Substitutions in a minibinder against a biotin carboxylase-like protein

Our target is a protein from Candidatus Cloacimonadota that resembles biotin carboxylase, and the sequence here may be a single domain of it.

Target sequence: MLQLNDLQISIAVSGLKTGDNPQPGIPVIRSLRAAGFKGKIIGFVYDAMESGIYLDDIADEIYQMPYPSTGAESFLTRLNYIHSKSKIDVIIPTLDSEIPLYIRLHKELNALGIHTFICTEKQFNLRDKSKLFQYFTSKDVAVPKTVLLNSVAEINKAIQDIEFPVFIKGRLYEAYRANNIIEAQKYFWELQAKWGLPVIMQELMEGDEFNVVIVGDGKGNCLGMVPQRKLVITDKGKGFGGVVVNNPALEKFARKIIQILSWRGPCELEIIKDKEGAFHLLEINPRFPAWVRLAEGSGQNQPAATVLLALGEIIEELPPFKPGVLFIRHSEDIISDINLLGEISVNGELIRMHK

The site brings together two loops, a strand and neighboring helices, one of them near the target's C-terminus. Facing it is a helical minibinder of 88 residues.

Starting design: GERQLGLGFTEEEAEFYMVRFLSNMRKQYAVPVKEIKKLYKKMKEMMKDKKKRQKMLKYFKKLKKIDEDDLESIAKVTKEFYELVVNS

The two are predicted to dock like this:
Amino acid sequence: MLQLNDLQISIAVSGLKTGDNPQPGIPVIRSLRAAGFKGKIIGFVYDAMESGIYLDDIADEIYQMPYPSTGAESFLTRLNYIHSKSKIDVIIPTLDSEIPLYIRLHKELNALGIHTFICTEKQFNLRDKSKLFQYFTSKDVAVPKTVLLNSVAEINKAIQDIEFPVFIKGRLYEAYRANNIIEAQKYFWELQAKWGLPVIMQELMEGDEFNVVIVGDGKGNCLGMVPQRKLVITDKGKGFGGVVVNNPALEKFARKIIQILSWRGPCELEIIKDKEGAFHLLEINPRFPAWVRLAEGSGQNQPAATVLLALGEIIEELPPFKPGVLFIRHSEDIISDINLLGEISVNGELIRMHK
Amino acid sequence: GERQLGLGFTEEEAEFYMVRFLSNMRKQYAVPVKEIKKLYKKMKEMMKDKKKRQKMLKYFKKLKKIDEDDLESIAKVTKEFYELVVNS
């Protein structure tokens, strides 16, 4: 059982939104505290309305960050300021949009004594949606048939190989189900306008969907692996609950993917088991999922492992997970004050006095 | 009520949109805290002038209509409002 009781460090965690589409930051923080971590938690937020700002038991200090799209220099300037006020030892980035920036800044962060344990640039690029099908099928890992679209006219050729319904996916984000060519063309235009080219057309597979949260050691081994199934899905496809499952074939499939990539750090694999029982890789998310606390609850505190790995420690494979552990998502209002919203908005920071 | 500013806004609502603007300037344009504080002070001064206040409230009404997920529209209106503030 990993223990963080004696660590006298500061850990920064991003992504503090809650609700029906939550970010992973609060589950990560709760996992760290469950491991006995008594040190400082620094919250990184982008929006002054992120729920974690207004929960008094999450972060000791809160800092508002500029979006990664503002560039590496502005982001690093903000980090230097924060670091000068409150020494940062480890950062756990939890949002897709910031991962490439932390990869790019790795050298600068190390020079400051700020450590991370996340995927490499090579690994990040290999999991790109536009490369997934070609790369993984070449390694005998099944991925639903995928065609890259550089014009709307290419849909006509693609439907000779891929039957409706299909997913039409953005270059970076978003995916829509298209039941016919009219819908596919509509989503092509919408996603091209928003995310650019190529637009991705992918076979829509029916079957059992699984999500697997993993910490890879960077050498092809899984230090942690917890598979789950979503039990309850909203009208908009968001998970309300899920259960840890025991599926050795799924675990073997997931380990192969980690071996192929030599994946370092946290990730979430999205996998489907088709009607014939064959597993297909749908997506690799290069960070903890919002449900990561399920892993901690099942006996595998993956956020705690990531902290130790970021500090350069060698750790053993985490204990076996406990099947049947369940998460149930809920939301409730936080009551606060407009003066607090003003404080974080004007100053860009909020320092709590605990005692 | 007694805290009416025009265009259906109270002082609390105006404060909300002023501070949301400052948050947007930081997150979207990396504006440093020193400049954020200058903008806030300027906006508080503008709220005392009826003519300048009404121009600000028009932008708050515009922001109020934009979907929270429409980050590009929010950014564009935020930039336009910034120009109003610095040129007033």

On the target, one loop runs from Y46 to M49 and includes the acidic D47. The strand residue Q64 leads into the other loop, M65 to Y67, with T70 and R78 in the helix beyond, while the C-terminal stretch contributes residues from I338 to G348. All the structures and binding effects we discuss come from computation, not from experiment. Each trial alters the binder and is compared with the running best, which at first is the starting design.

Trial 1. We begin with S23→R in the binder's first helix, where the serine hydrogen-bonds to target Q64 through both side chain and backbone. The substitution is predicted to be strongly deleterious, and we keep serine. The variant cannot be placed on the target with confidence, so there are no new contacts to read, but arginine is plausibly too large for this spot.

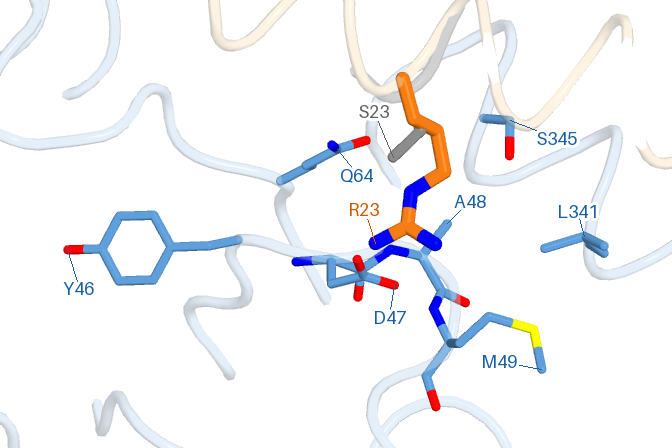
S23→R is laid onto the earlier design's pose, with the old side chain in gray, the new one in orange, and target residues including D47, A48 and Q64 in blue. Throughout, dashed lines are the polar contacts of just the one model drawn; some don't hold up in repeat predictions, and the text doesn't count them.

Trial 2. Next is R26→M, a turn along the same helix. The arginine lies against target Q64 and G348, hydrogen-bonds to Q64 and the backbone of S345 and V346, and sits near the target's positively charged R78. The change is computed to be favorable and joins the running best. Methionine rests against target Q64, M65 and R78, and binder K37 now reaches target N347. Relief from charge repulsion, together with nonpolar packing, probably outweighs the lost hydrogen bonds.

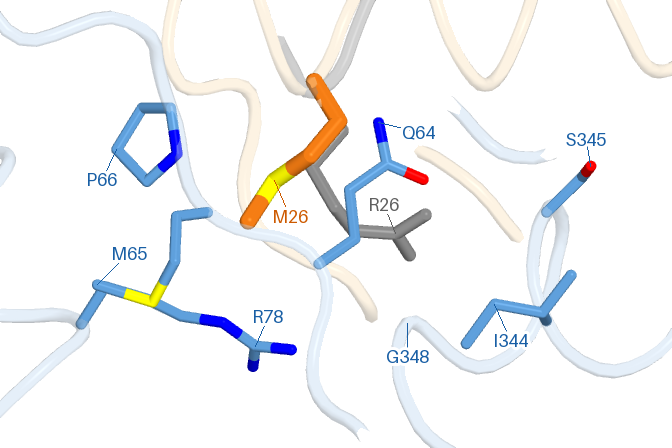
R26→M is shown with target Q64, M65, R78 and S345.

Trial 3. K27→R changes the neighboring residue, a lysine that forms a salt bridge with target D47, touches target Y67 and shares a backbone hydrogen bond with it. This is predicted to be beneficial, and we carry it forward. Arginine keeps those interactions, adds a hydrogen bond to Y67 and contacts target Y46. Its broad, flat guanidinium group seems well suited to a carboxylate flanked by tyrosines.

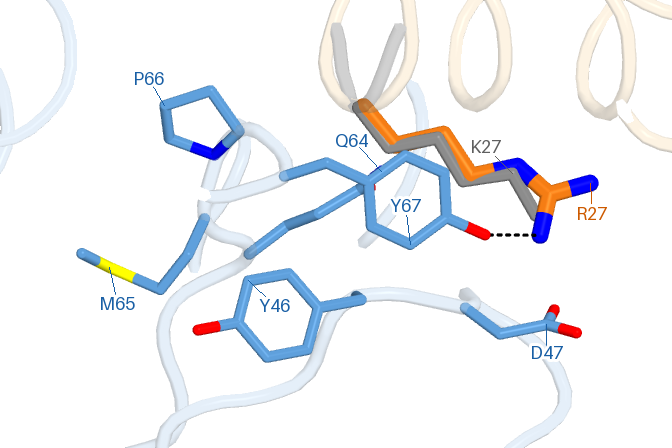
K27→R is shown with target Y46, D47 and Y67.

Trial 4. In the binder's second helix, I36→Y replaces an isoleucine that leans on target V346. The result is computed to be strongly unfavorable, so isoleucine stays. Tyrosine still touches V346, and binder L22 and M26 gain contact with target V346 and P66, respectively. However, binder A30 loses target T70, and binder K37 loses target N347. The bulky ring may be shifting how the whole binder sits.

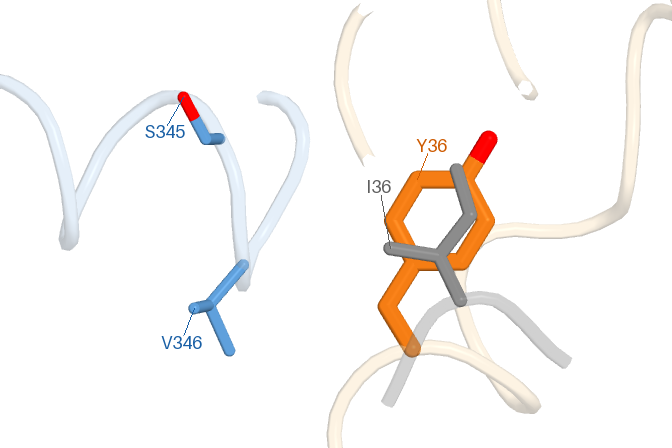
I36→Y appears beside target S345 and V346.

Trial 5. K37→I alters the adjacent lysine, which lies against target N347. It is predicted to be highly deleterious, and the running best stands. No reliable bound arrangement emerges, so we can only suppose that a long, flexible side chain with a polar tip suits the asparagine better than a branched hydrocarbon does.

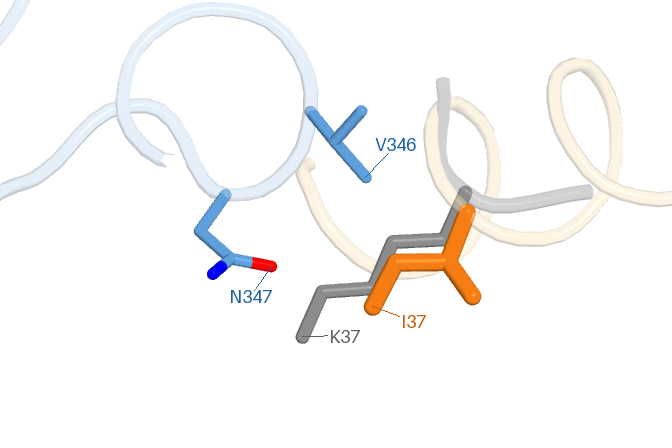
K37→I is overlaid on the earlier design's pose near target V346 and N347.

Trial 6. Back in the first helix, E12→T replaces a glutamate that only grazes target I338. The substitution is computed to be favorable and is kept. Threonine makes similarly marginal contact, while farther along binder M26 picks up target P66. The local contacts do not explain this gain.

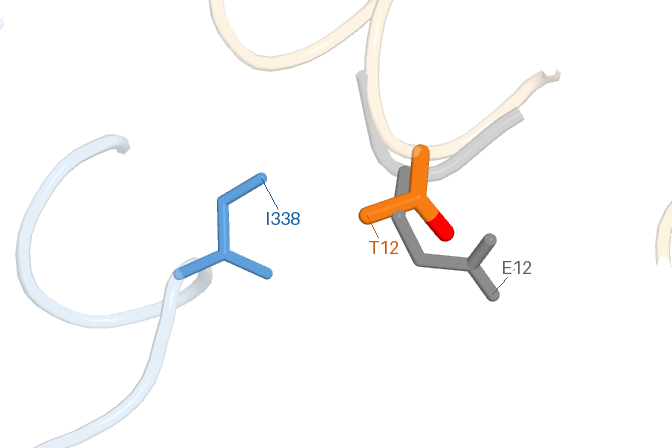
E12→T is shown with target I338.

Trial 7. R27→K exchanges the arginine that engages target Y46, D47 and Y67, now in a binder carrying T12. The exchange is predicted to be deleterious, so arginine remains. Lysine holds the salt bridge and the backbone hydrogen bond but gives up Y46 and the additional bond to Y67. Binder E68 also ceases to lie near the like-charged target D47, apparently without making up the difference. As in trial 3, positive charge seems to be only part of what arginine offers.

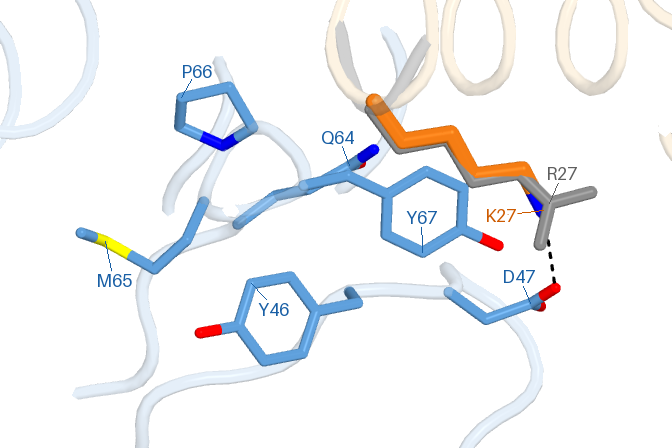
R27→K appears among target Y46, D47 and Y67.

Trial 8. With S23→E we return to the serine that hydrogen-bonds to target Q64. This is computed to be very unfavorable and is set aside. Glutamate bonds to the backbone of target A48, but it loses the side-chain bond to Q64 and presses a negative charge against target D47. Binder R27 also loses target Y46, and binder L71 loses target Y67. Since positively charged arginine also fares badly here, size is the likely common problem, with repulsion adding to it.

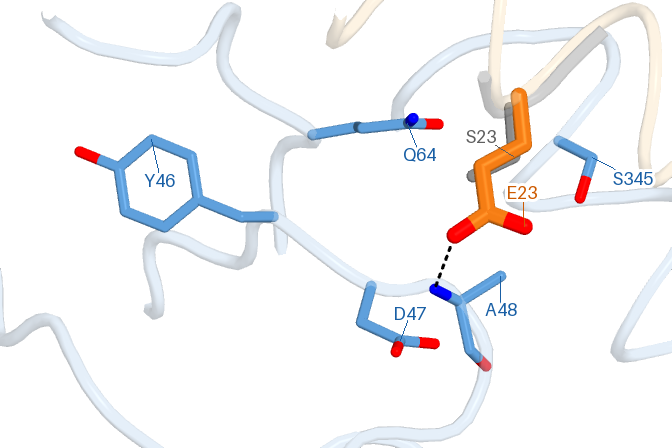
S23→E is shown with target D47, A48 and Q64.

Trial 9. Q28→F sits at the end of the first helix, where glutamine rests on target Y67. It is predicted to be beneficial and enters the running best. Phenylalanine meets the same tyrosine, while binder S23 gains contact with target S345 and binder L71 parts from Y67. An aromatic ring probably makes a better partner for the tyrosine than a polar amide does.

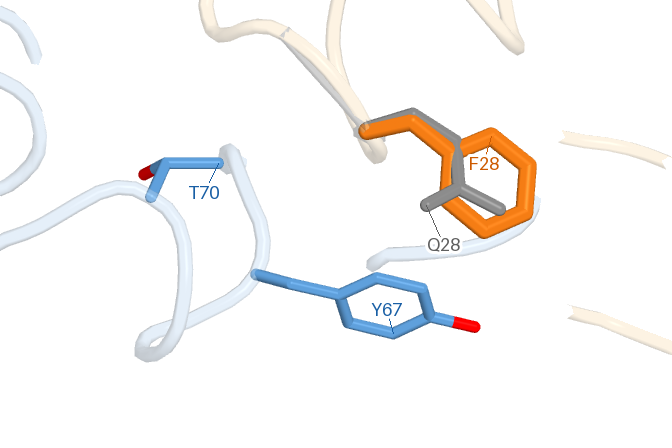
Q28→F appears beside target Y67 and T70.

Trial 10. Now consider S23→N + R27→V. The serine bonds to target Q64 and touches S345, and the arginine engages target Y46, D47 and Y67. Together the substitutions are computed to be strongly unfavorable, and neither is kept. Asparagine bonds to the backbone of target A48 in place of Q64. Valine retains contact with both tyrosines and the backbone bond, but loses the salt bridge and the additional bond to Y67. Either set of polar losses could matter, and this trial cannot separate them.

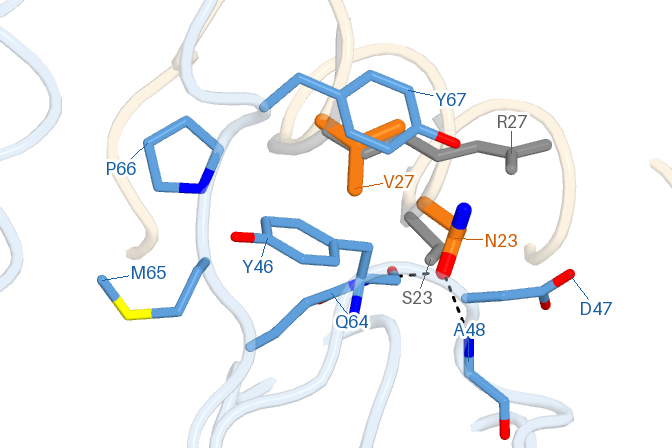
S23→N + R27→V is shown with target Y46, D47, A48, Q64 and Y67.

Trial 11. K55→A lies in the binder's third helix, where the lysine has no lasting contact with the target. The effect is predicted to be neutral, and the running best keeps its lysine. Alanine makes no consistent contact either, which is presumably why so little changes.

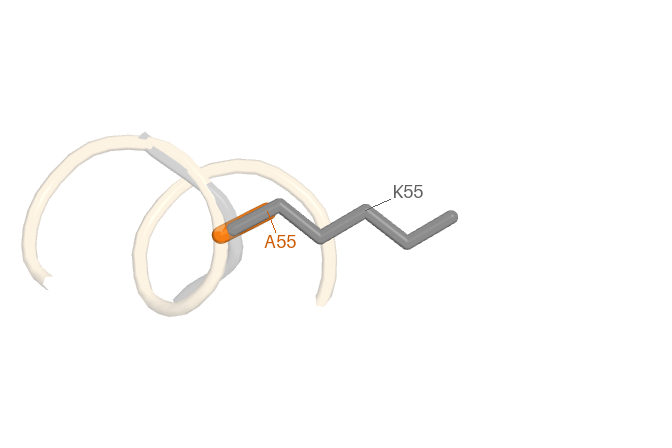
K55→A is shown with no target residue close enough to draw.

Trial 12. V19→L + K34→E pairs a first-helix valine that touches target L341 and G342 with a second-helix lysine that has no regular partner on the target. The pair is computed to be favorable, and both are carried forward. Leucine covers the same residues and extends to target S345, while the glutamate also lacks a regular partner. Binder S23 trades its S345 contact for a hydrogen bond to the backbone of target A48, and binder R27 settles against target D47. Fuller packing by leucine is a plausible reason, but the charge reversal may contribute, and neither is tested alone.

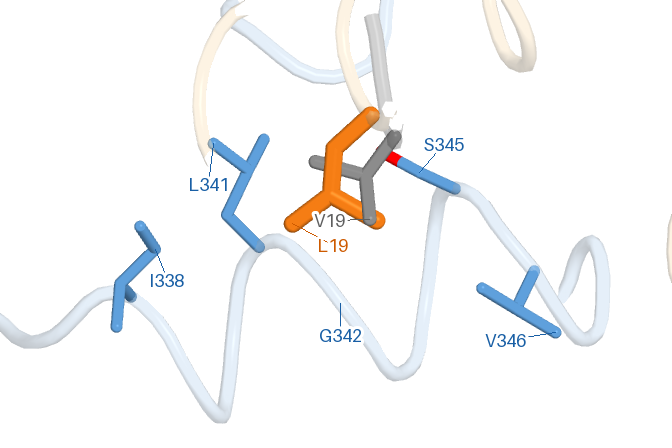
V19→L is shown with target L341, G342 and S345.

Trial 13. In R20→V + A30→V, the arginine being replaced forms a salt bridge with target D47 and lies along M49. The alanine, in a binder loop, nestles against target P66 and T70. The combination is predicted to be severely deleterious, and we retain both original residues. The variant has no trustworthy placement on the target. Loss of the salt bridge, crowding at the loop, or both could be responsible.

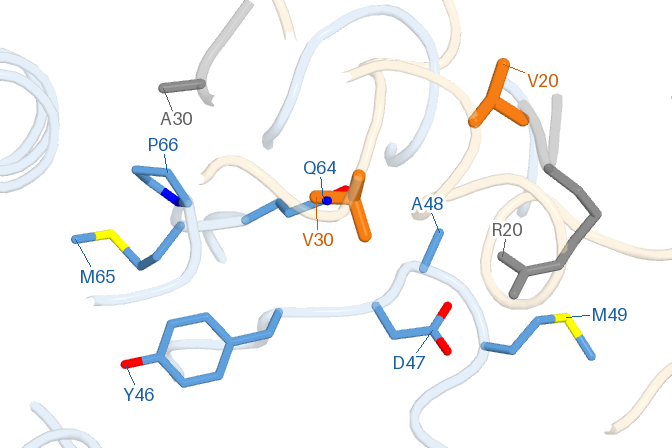
R20→V + A30→V is overlaid on the earlier design's pose with target D47, M49 and P66.

Trial 14. M26→D replaces the methionine lying against target Q64, M65, P66 and R78. It is computed to be unfavorable, so methionine stays. Aspartate still touches Q64 and forms a salt bridge with R78, but it loses M65 and P66. With methionine preferred over both arginine and aspartate, nonpolar packing appears to be worth more here than charge pairing.

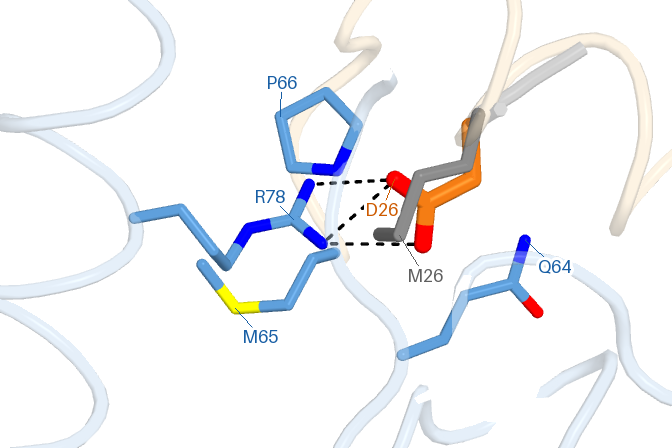
M26→D appears among target Q64, M65, P66 and R78.

The best design overall is the one from trial 12, carrying E12→T + V19→L + R26→M + K27→R + Q28→F + K34→E. It is computed to be far more favorable than the starting design, and its interface is predicted with confidence.

Final design: GERQLGLGFTETEAEFYMLRFLSNMMRFYAVPVEEIKKLYKKMKEMMKDKKKRQKMLKYFKKLKKIDEDDLESIAKVTKEFYELVVNS

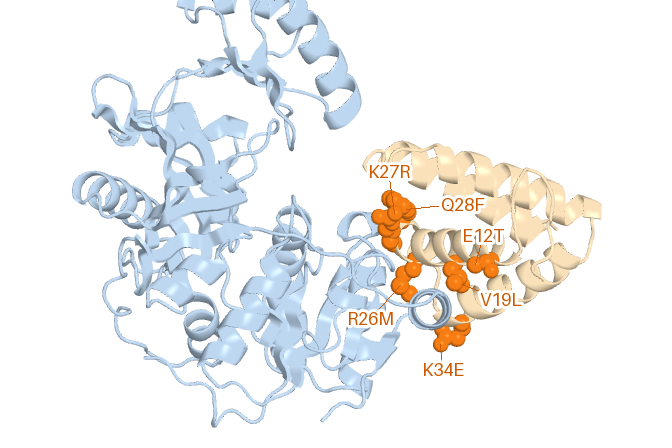
The whole final complex is shown with the target in pale blue, the binder in pale orange, and side chains that differ from the start as orange spheres.

So what does this target want from a binder? The predictions favor an interface carried mainly by the binder's first helix. At its polar center, they favor a small serine at 23 that bonds to target Q64 and A48, and an arginine at 27 that engages target D47 and the flanking tyrosines. Binder R20 also pairs with D47, though it is never changed alone. Around that center, they favor nonpolar side chains: methionine at 26 against target M65 and P66, phenylalanine at 28 against target Y67, and possibly leucine at 19, which joins binder F16 on target L341. Threonine at 12 is preferred to glutamate for reasons that remain unclear.

Beyond that helix, the favored design keeps A30 against target P66 and T70, I36 and Y40 against target V346, and V33 and K37 against target N347. The predictions argue against larger residues at binder position 23, arginine or aspartate at 26, a bulky ring at 36 and isoleucine at 37. They also counsel caution about giving up either salt bridge to target D47.